A nanobody against a phosphotyrosine protein phosphatase I domain-containing protein

The surface covered by this nanobody is a largely charged helix and its neighbouring loops, with an exposed phenylalanine among the acidic and basic side chains. It belongs to a phosphotyrosine protein phosphatase I domain-containing protein from unclassified Chloroflexota. All structures and effects on binding described here are computed, and none has been measured.

Target sequence: MIEPHSILLICTANQCRSPMAEALLKRDLFEKYPKTAWEVESAGTWAEPGHPATPFGVKAMAEFGLDTSNHKSRVVTSELVSRFQLILTMENGHKEAIQIEFPDLAERVFLLSEMSGENVEVADPVGGSFLDYQNTAKEIEKWIERGLPKIVELSG

Starting nanobody: EVQLLESGGGEVQPGGSLRLSCAASGFTFSNNGMSWYRQAPGKQREWVSYIRSSGRTKYAESVKGRFTISRDNAKNTLYLQMSSLRAEDTAVYYCAKLIVKVGASNDPDELFVWGQGTLVTVKP

Predicted structure:
């Protein structure tokens, strides 16, 4: 049974982009809709389980007043993805991988920027500077803010 | 411990103005977004406005153009300047901080720190 008001954020390793997106989306949903029991989680298409968020990612989120320091990575599974009404990905490759592996759920899977009518990927900042992580965080924040009405519509 | 204390409420005639303040302590104020909410008698608490650490603001449609949120990071204080007040603005106004921790509870009651509220009454 899928959970109403539920969103799963997906990137590759579940250590950088998707934990940041999880934090930013949770902030925006609970802030604007504080009475709704939102379920916001993240996972990765190629994640090794149990790893923390990247240090630069944690630092970037702290500048937003958000805490990802307790995050532990996990890989997507059928059991996990089937619990969510809306699945949002950072890259088209993530979207395609989820749709191919879980075809019954294909209509729930979107690129994050599709929530505002765009088709723009969020690039992985891993291997870059702290500034690259800050810019990625601001980009994710922008896409979430622009797409929030559609996210609310499609998640429940 | 995060603490929020609102002040500046009172009675006002329609079309009047009030400025609400929220004194904050127990966290790094300048790094955190802050919000105002309100609860009219018999209604659900509703979002009014937020201001991000960057200074970017947003407003509920019902108050856009009439209310201005601002912050003074040196004084750890959040403000709400209300003008062109209407009877439907009568409510208890709350300052709020959302606490977001990934991997922790999604219980809404554990995610917010609320002030005690300050009453704004706009006479009919």
């Amino acid at each position: 049974m899928i959970e109403p008001h539920s969103i799963l954020l997906i990137c590759t390793a579940n250590q950088c982009r998707s934990p940041m997106a999880e934090a930013l989306l949770k902030r925006d949903l609970f802030e604007k809709y504080p009475k709704t029991a939102w379920e916001v989680e993240s996972a990765g298409t190629w994640a090794e389980p149990g790893h923390p968020a990247t240090p630069f990612g944690v630092k970037a989120m702290a500048e937003f007043g958000l805490d990802t320091s307790n995050h532990k990575s996990r890989v997507v599974t059928s059991e996990l993805v089937s619990r969510f009404q809306l699945i949002l990905t950072m890259e088209n490759g993530h979207k395609e991988a989820i749709q191919i592996e879980f075809p019954d759920l294909a209509e729930r899977v979107f690129l994050l920027s599709e929530m505002s009518g765009e088709n723009v990927e969020v690039a992985d900042p891993v291997g870059g500077s702290f500034l690259d992580y800050q810019n990625t965080a601001k980009e994710i924040e922008k896409w979430i803010e622009r797409g929030l009405p559609k996210i609310v519509e499609l998640s429940g | 411990e995060v603490q929020l204390l609102e002040s500046g409420g009172g009675e006002v005639q329609p079309g009047g103005s009030l400025r609400l303040s929220c004194a904050a302590s127990g966290f790094t104020f300048s790094n955190n977004g802050m919000s105002w909410y309100r609860q009219a008698p018999g209604k659900q608490r509703e979002w009014v406005s937020y201001i991000r650490s960057s200074g970017r603001t947003k407003y509920a449609e019902s108050v856009k153009g009439r209310f201005t949120i601002s912050r003074d990071n040196a004084k750890n204080t959040l403000y709400l300047q209300m003008s062109s007040l209407r009877a439907e603005d009568t409510a208890v106004y709350y300052c709020a901080k959302l606490i977001v921790k990934v991997g922790a509870s999604n219980d809404p009651d554990e995610l917010f720190v609320w002030g005690q509220g300050t009453l704004v009454t706009v006479k009919p």

Residues are numbered sequentially along each chain, without an antibody numbering scheme. The binder's third recognition loop, CDR3, lies across target Ala23, Lys26, Arg27 and Phe30, while CDR2 presents basic side chains to target Asp28, Glu31 and Glu145. Each new design is made from, and compared with, the best so far, called the working design.

The first replacement is valine 102 to tyrosine in CDR3. The valine nestles against target Glu22, Ala23, Thr68 and His71, and its backbone hydrogen-bonds to that of Asp67. The design ranks far worse and is set aside. It has no reliable bound arrangement, so its contacts are unknown, but a hollow that suits valine is probably too small for an aromatic ring.

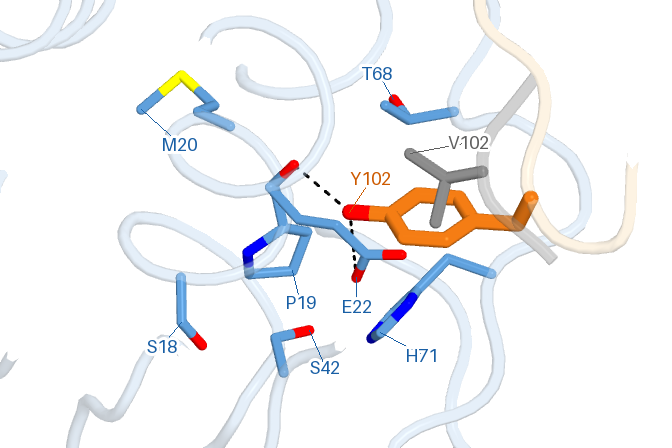
Valine 102 (gray) to tyrosine (orange), with target residues including Glu22, Thr68 and His71 in blue. Each close-up shows one of several predicted models, with close polar atoms joined by dashes; the text follows the consensus of the predictions, so the two can differ.

In CDR1, serine 35 to isoleucine removes a hydroxyl from a residue that hydrogen-bonds to target Glu31. This replacement is predicted to boost binding and enters the working design. The isoleucine rests against Glu31, suggesting that covering the glutamate's nonpolar carbons is worth more here than the hydrogen bond.

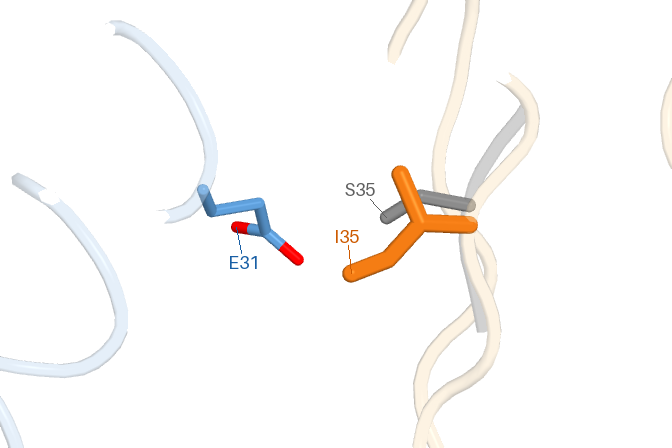
Serine 35 to isoleucine, beside target Glu31.

The next design combines asparagine 31 to glutamine in CDR1 with arginine 52 to lysine in CDR2. The asparagine shares a backbone hydrogen bond with target Gly65. The arginine forms salt bridges with target Asp28 and Glu31 and lies against Arg27 despite their like charges. By the score the pair is far inferior, and it is dropped. No dependable complex emerges, and this design alone cannot show which replacement is responsible.

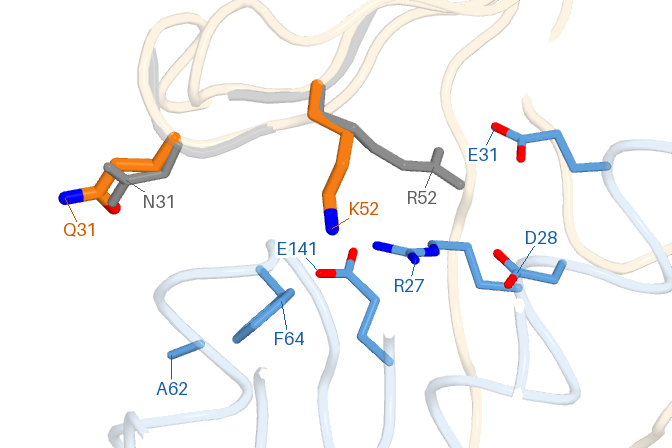
Asparagine 31 to glutamine and arginine 52 to lysine, overlaid on the earlier pose near target Asp28, Glu31 and Ala62.

Arginine 52 to lysine is then made alone, keeping a positive charge opposite target Asp28 and Glu31. It ranks far worse. The binder cannot be placed with confidence, so this replacement would suffice to explain the previous result. Charge alone seems insufficient: lysine lacks the flat guanidinium group with which arginine can bridge carboxylates and stack on another arginine.

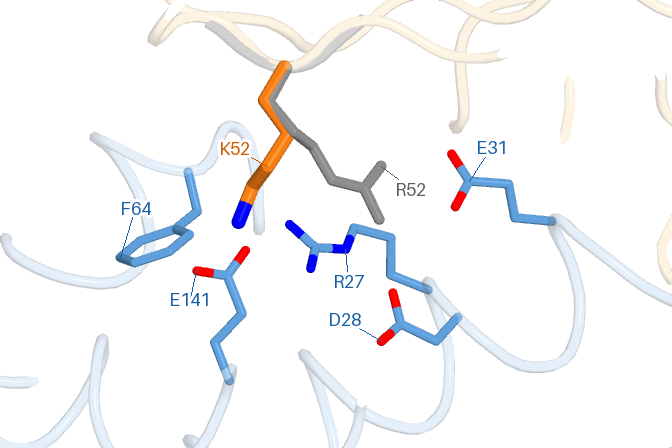
Arginine 52 to lysine, overlaid on the earlier pose near target Arg27, Asp28 and Glu31.

Arginine 52 to tyrosine offers a flat but neutral group in place of the one lying against target Arg27. Predicted binding diminishes sharply, and the arginine stays. With no trustworthy complex to inspect, the likely reading is that a ring cannot make up for the lost salt bridges.

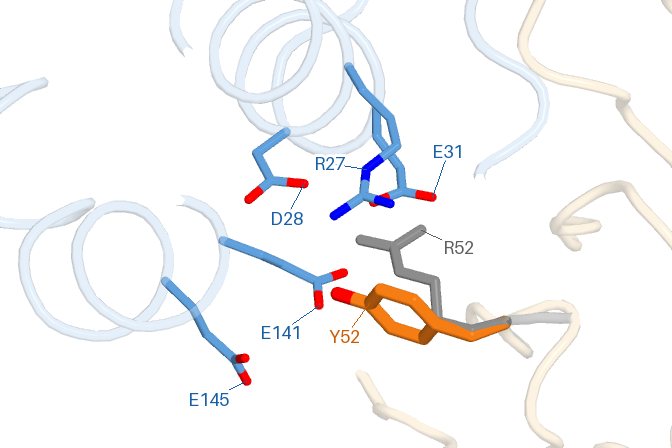
Arginine 52 to tyrosine, overlaid on the earlier pose near target Arg27, Asp28, Glu31 and Glu145.

Another design pairs arginine 52 to glutamine, at the same salt-bridging site, with leucine 98 to tyrosine in CDR3. The leucine sits against target Arg27, Phe30 and Glu31. This combination is far inferior to the working design by the score. Its placement is uncertain, and lost charge, crowding by the tyrosine or both could be the cause.

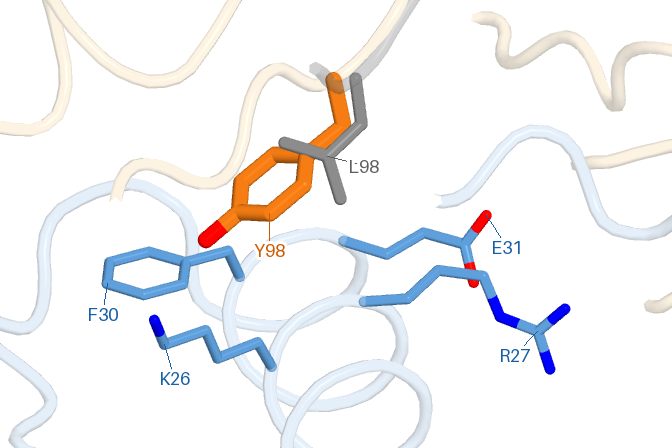
Leucine 98 to tyrosine, overlaid on the earlier pose near target Arg27, Phe30 and Glu31.

Asparagine 31 to aspartate adds a negative charge, with little change of shape, where the binder's backbone bonds to target Gly65. The design ranks far worse and is discarded. No clear binding mode is found. Although the original bond uses only backbone atoms, the new carboxylate may be repelled by acidic target residues in this region, such as Glu63.

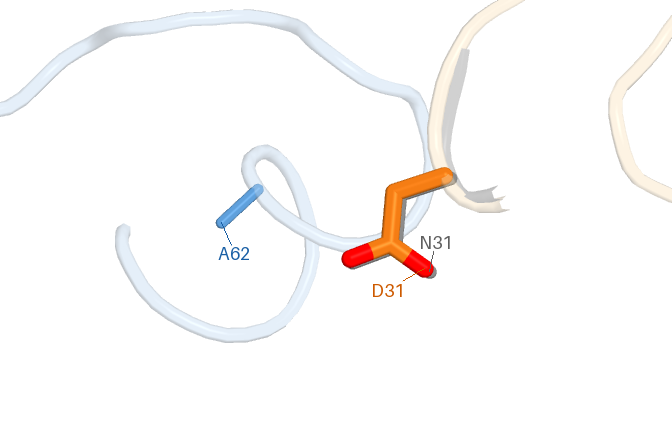
Asparagine 31 to aspartate, overlaid on the earlier pose near target Ala62.

Valine 100 to tryptophan enlarges a CDR3 residue that touches target Ala23, Lys26, Arg27 and Leu66 and bonds to the backbone of Asp67. The replacement is predicted to diminish binding greatly, so the valine remains. The variant finds no settled position, plausibly because the indole holds the loop away from a surface it had fitted closely.

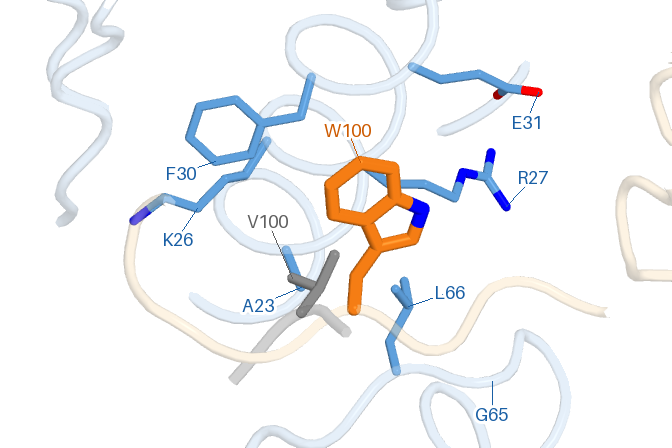
Valine 100 to tryptophan, among target Ala23, Lys26, Arg27 and Leu66.

Farther along CDR3 comes asparagine 106 to threonine. In the working design the asparagine only grazes target Lys26. The result ranks worse and is not kept. The threonine makes no lasting target contact, and elsewhere binder Tyr50 loses its packing against target Glu31. The shorter, branched side chain may reach less well or shift the loop.

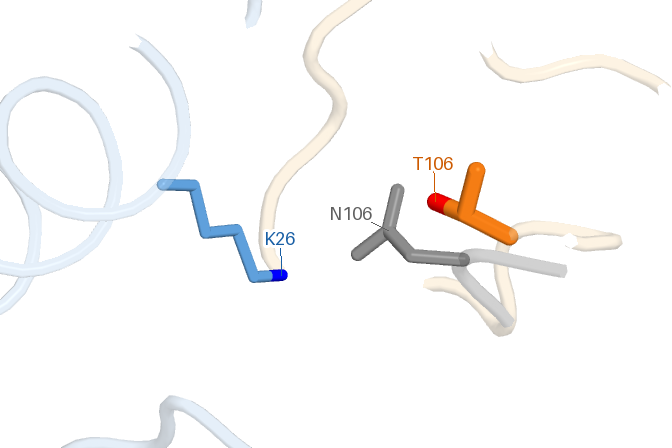
Asparagine 106 to threonine, near target Lys26.

Arginine 52 to threonine puts a small polar residue where the salt bridges to target Asp28 and Glu31 originate. By the score this design is far inferior, and it too is set aside. It yields no reliable complex. Together with lysine and tyrosine, it suggests that the site needs arginine's reach, charge and hydrogen-bonding geometry at once.

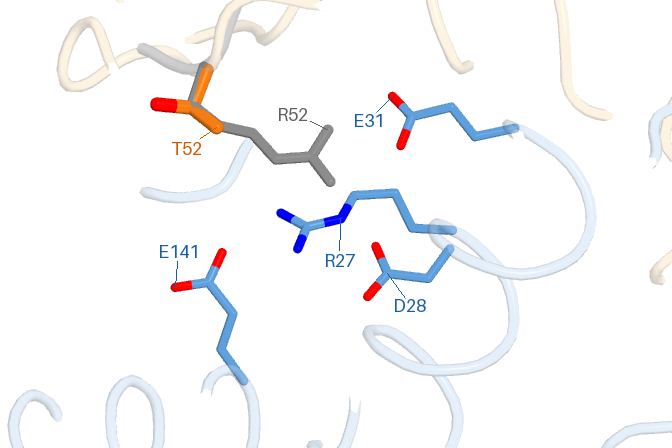
Arginine 52 to threonine, overlaid on the earlier pose near target Arg27, Asp28 and Glu31.

Glycine 103 to histidine and asparagine 106 to tyrosine together add rings to CDR3, where the old residues lightly brush target Glu22 and Lys26, respectively. The design ranks far worse than the working design. Its contacts cannot be assigned. The loop may need glycine's small size or flexibility, but the tyrosine could equally be at fault.

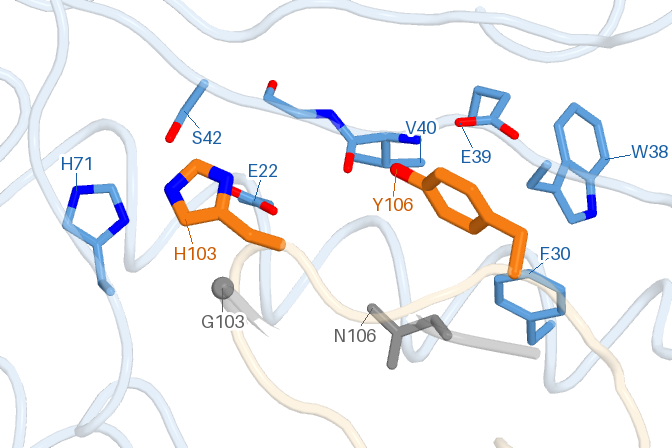
Glycine 103 to histidine and asparagine 106 to tyrosine, overlaid on the earlier pose near target Glu22, Phe30 and His71.

Asparagine 32 to aspartate, at a CDR1 position just reaching target Gly65, is next combined with valine 102 to tyrosine, in the hollow by target Thr68 and His71. Predicted binding diminishes steeply, and neither replacement is retained. No convincing complex appears. Since the tyrosine alone has a similar effect, little can be learned about the aspartate.

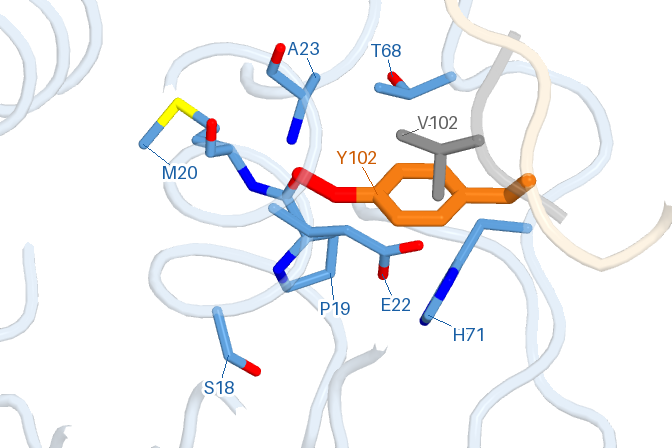
Valine 102 to tyrosine, among target Pro19, Glu22, Ala23, Thr68 and His71.

Serine 105 to tryptophan places a large aromatic group at a CDR3 position with no persistent target contact. The design ranks better and becomes the working design, now carrying Ile35 and Trp105. The tryptophan has no persistent contact either. Binder Asn106 gains packing against target Phe30, while binder Tyr37 loses its contact with target Pro34, and binder Val100 loses those with target Ala23 and Asp67. These changes do not readily explain the gain, though an altered loop shape is possible.

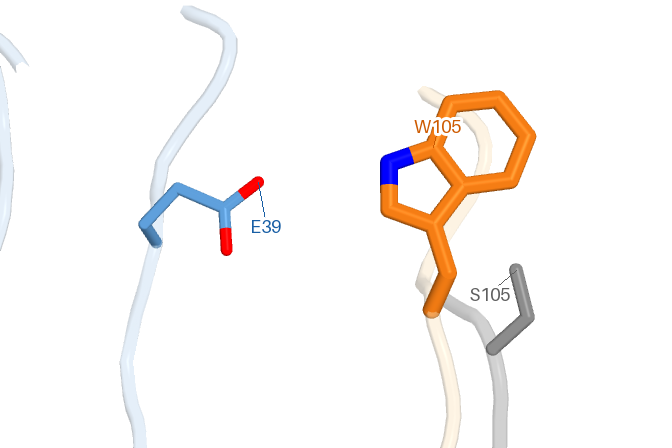
Serine 105 to tryptophan, with target Glu39.

Lysine 101 to glutamate reverses a CDR3 charge and is accompanied by glycine 103 to histidine. The lysine's backbone hydrogen-bonds to target Lys26, and the glycine skims target Glu22 and Lys26. The pair proves far inferior by the score and is rejected. Its bound position is unresolved. Histidine 103 has now appeared in two poorly ranked designs but never alone, so the charge reversal remains a possible cause.

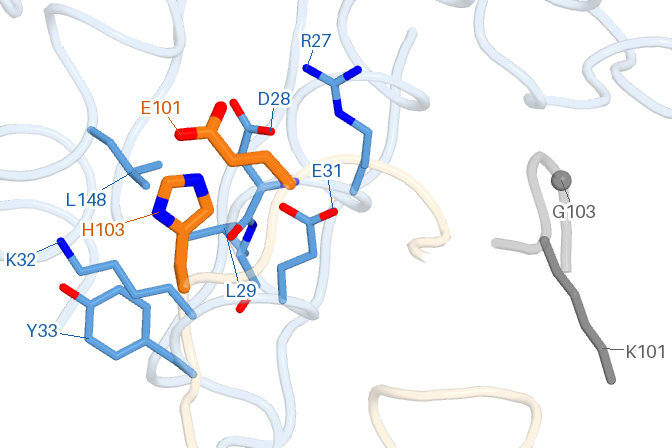
Lysine 101 to glutamate and glycine 103 to histidine, overlaid on the earlier pose with target Arg27, Asp28, Glu31 and Lys32.

Tyrosine 50 to alanine in CDR2 is made together with leucine 111 to asparagine in CDR3. The tyrosine has only glancing contact with target Glu31 and Glu145, and the leucine lies against target Phe30 and Pro34. This design is superior by the score, and both replacements are kept. Ala50 still grazes Glu31, and Asn111 retains the contact with Phe30. Binder Trp47 gains a hydrogen bond to target Glu31, and binder Asn106 settles against target Lys26. Removing the tyrosine ring may give Trp47 room to approach, although neither replacement can be credited separately.

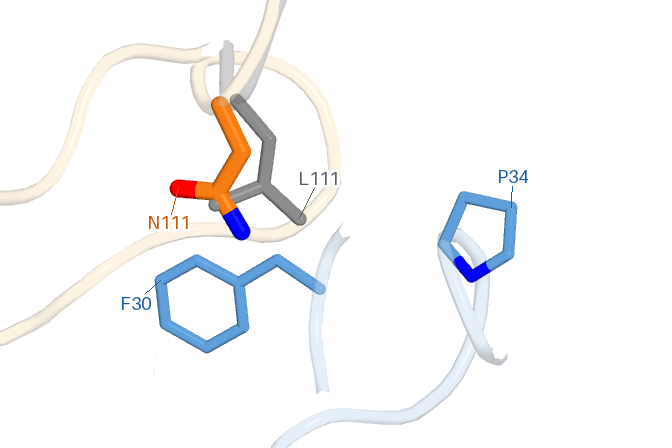
Leucine 111 to asparagine, beside target Phe30 and Pro34.

The best design overall therefore carries serine 35 to isoleucine, tyrosine 50 to alanine, serine 105 to tryptophan and leucine 111 to asparagine. It ranks far better than the starting nanobody, and its interface is predicted with confidence.

Final nanobody: EVQLLESGGGEVQPGGSLRLSCAASGFTFSNNGMIWYRQAPGKQREWVSAIRSSGRTKYAESVKGRFTISRDNAKNTLYLQMSSLRAEDTAVYYCAKLIVKVGAWNDPDENFVWGQGTLVTVKP

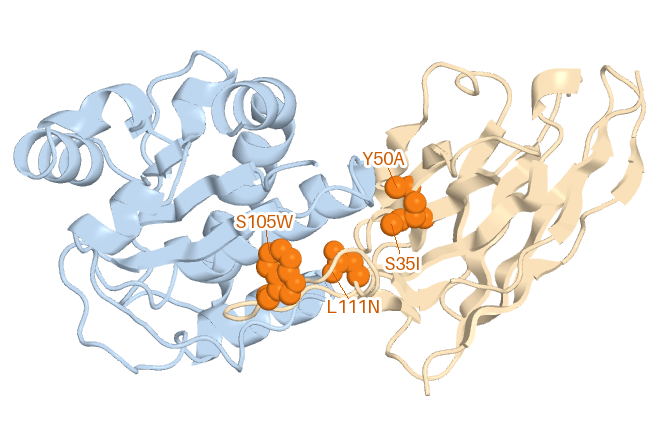
The final complex, with the target pale blue, the binder pale orange and the side chains that differ from the start as orange spheres.

Against this target, the predictions favor a binder that keeps Arg52, which in the final model forms salt bridges with target Asp28, Glu31 and Glu145, supported by binder Arg56 at target Glu141 and Glu145. They also favor enclosing target Glu31, with nonpolar packing from binder Ile35 and Leu98 and hydrogen bonds from binder Trp47 and Tyr37. In CDR3, compact valines at 100 and 102 suit the space between the target's helix and loop, while Leu98, Val100, Asn106 and Asn111 cover target Phe30.

The predictions disfavor replacing binder Arg52, even with lysine, and placing large rings at 100 or 102, aspartate at 31 or threonine at 106. Binder Leu98, Lys101 and Gly103 are prudently kept, though they are changed only in combinations. Extra bulk is favored at 105, outside the close-fitting interface, and a small residue at 50 is favored in company with asparagine at 111.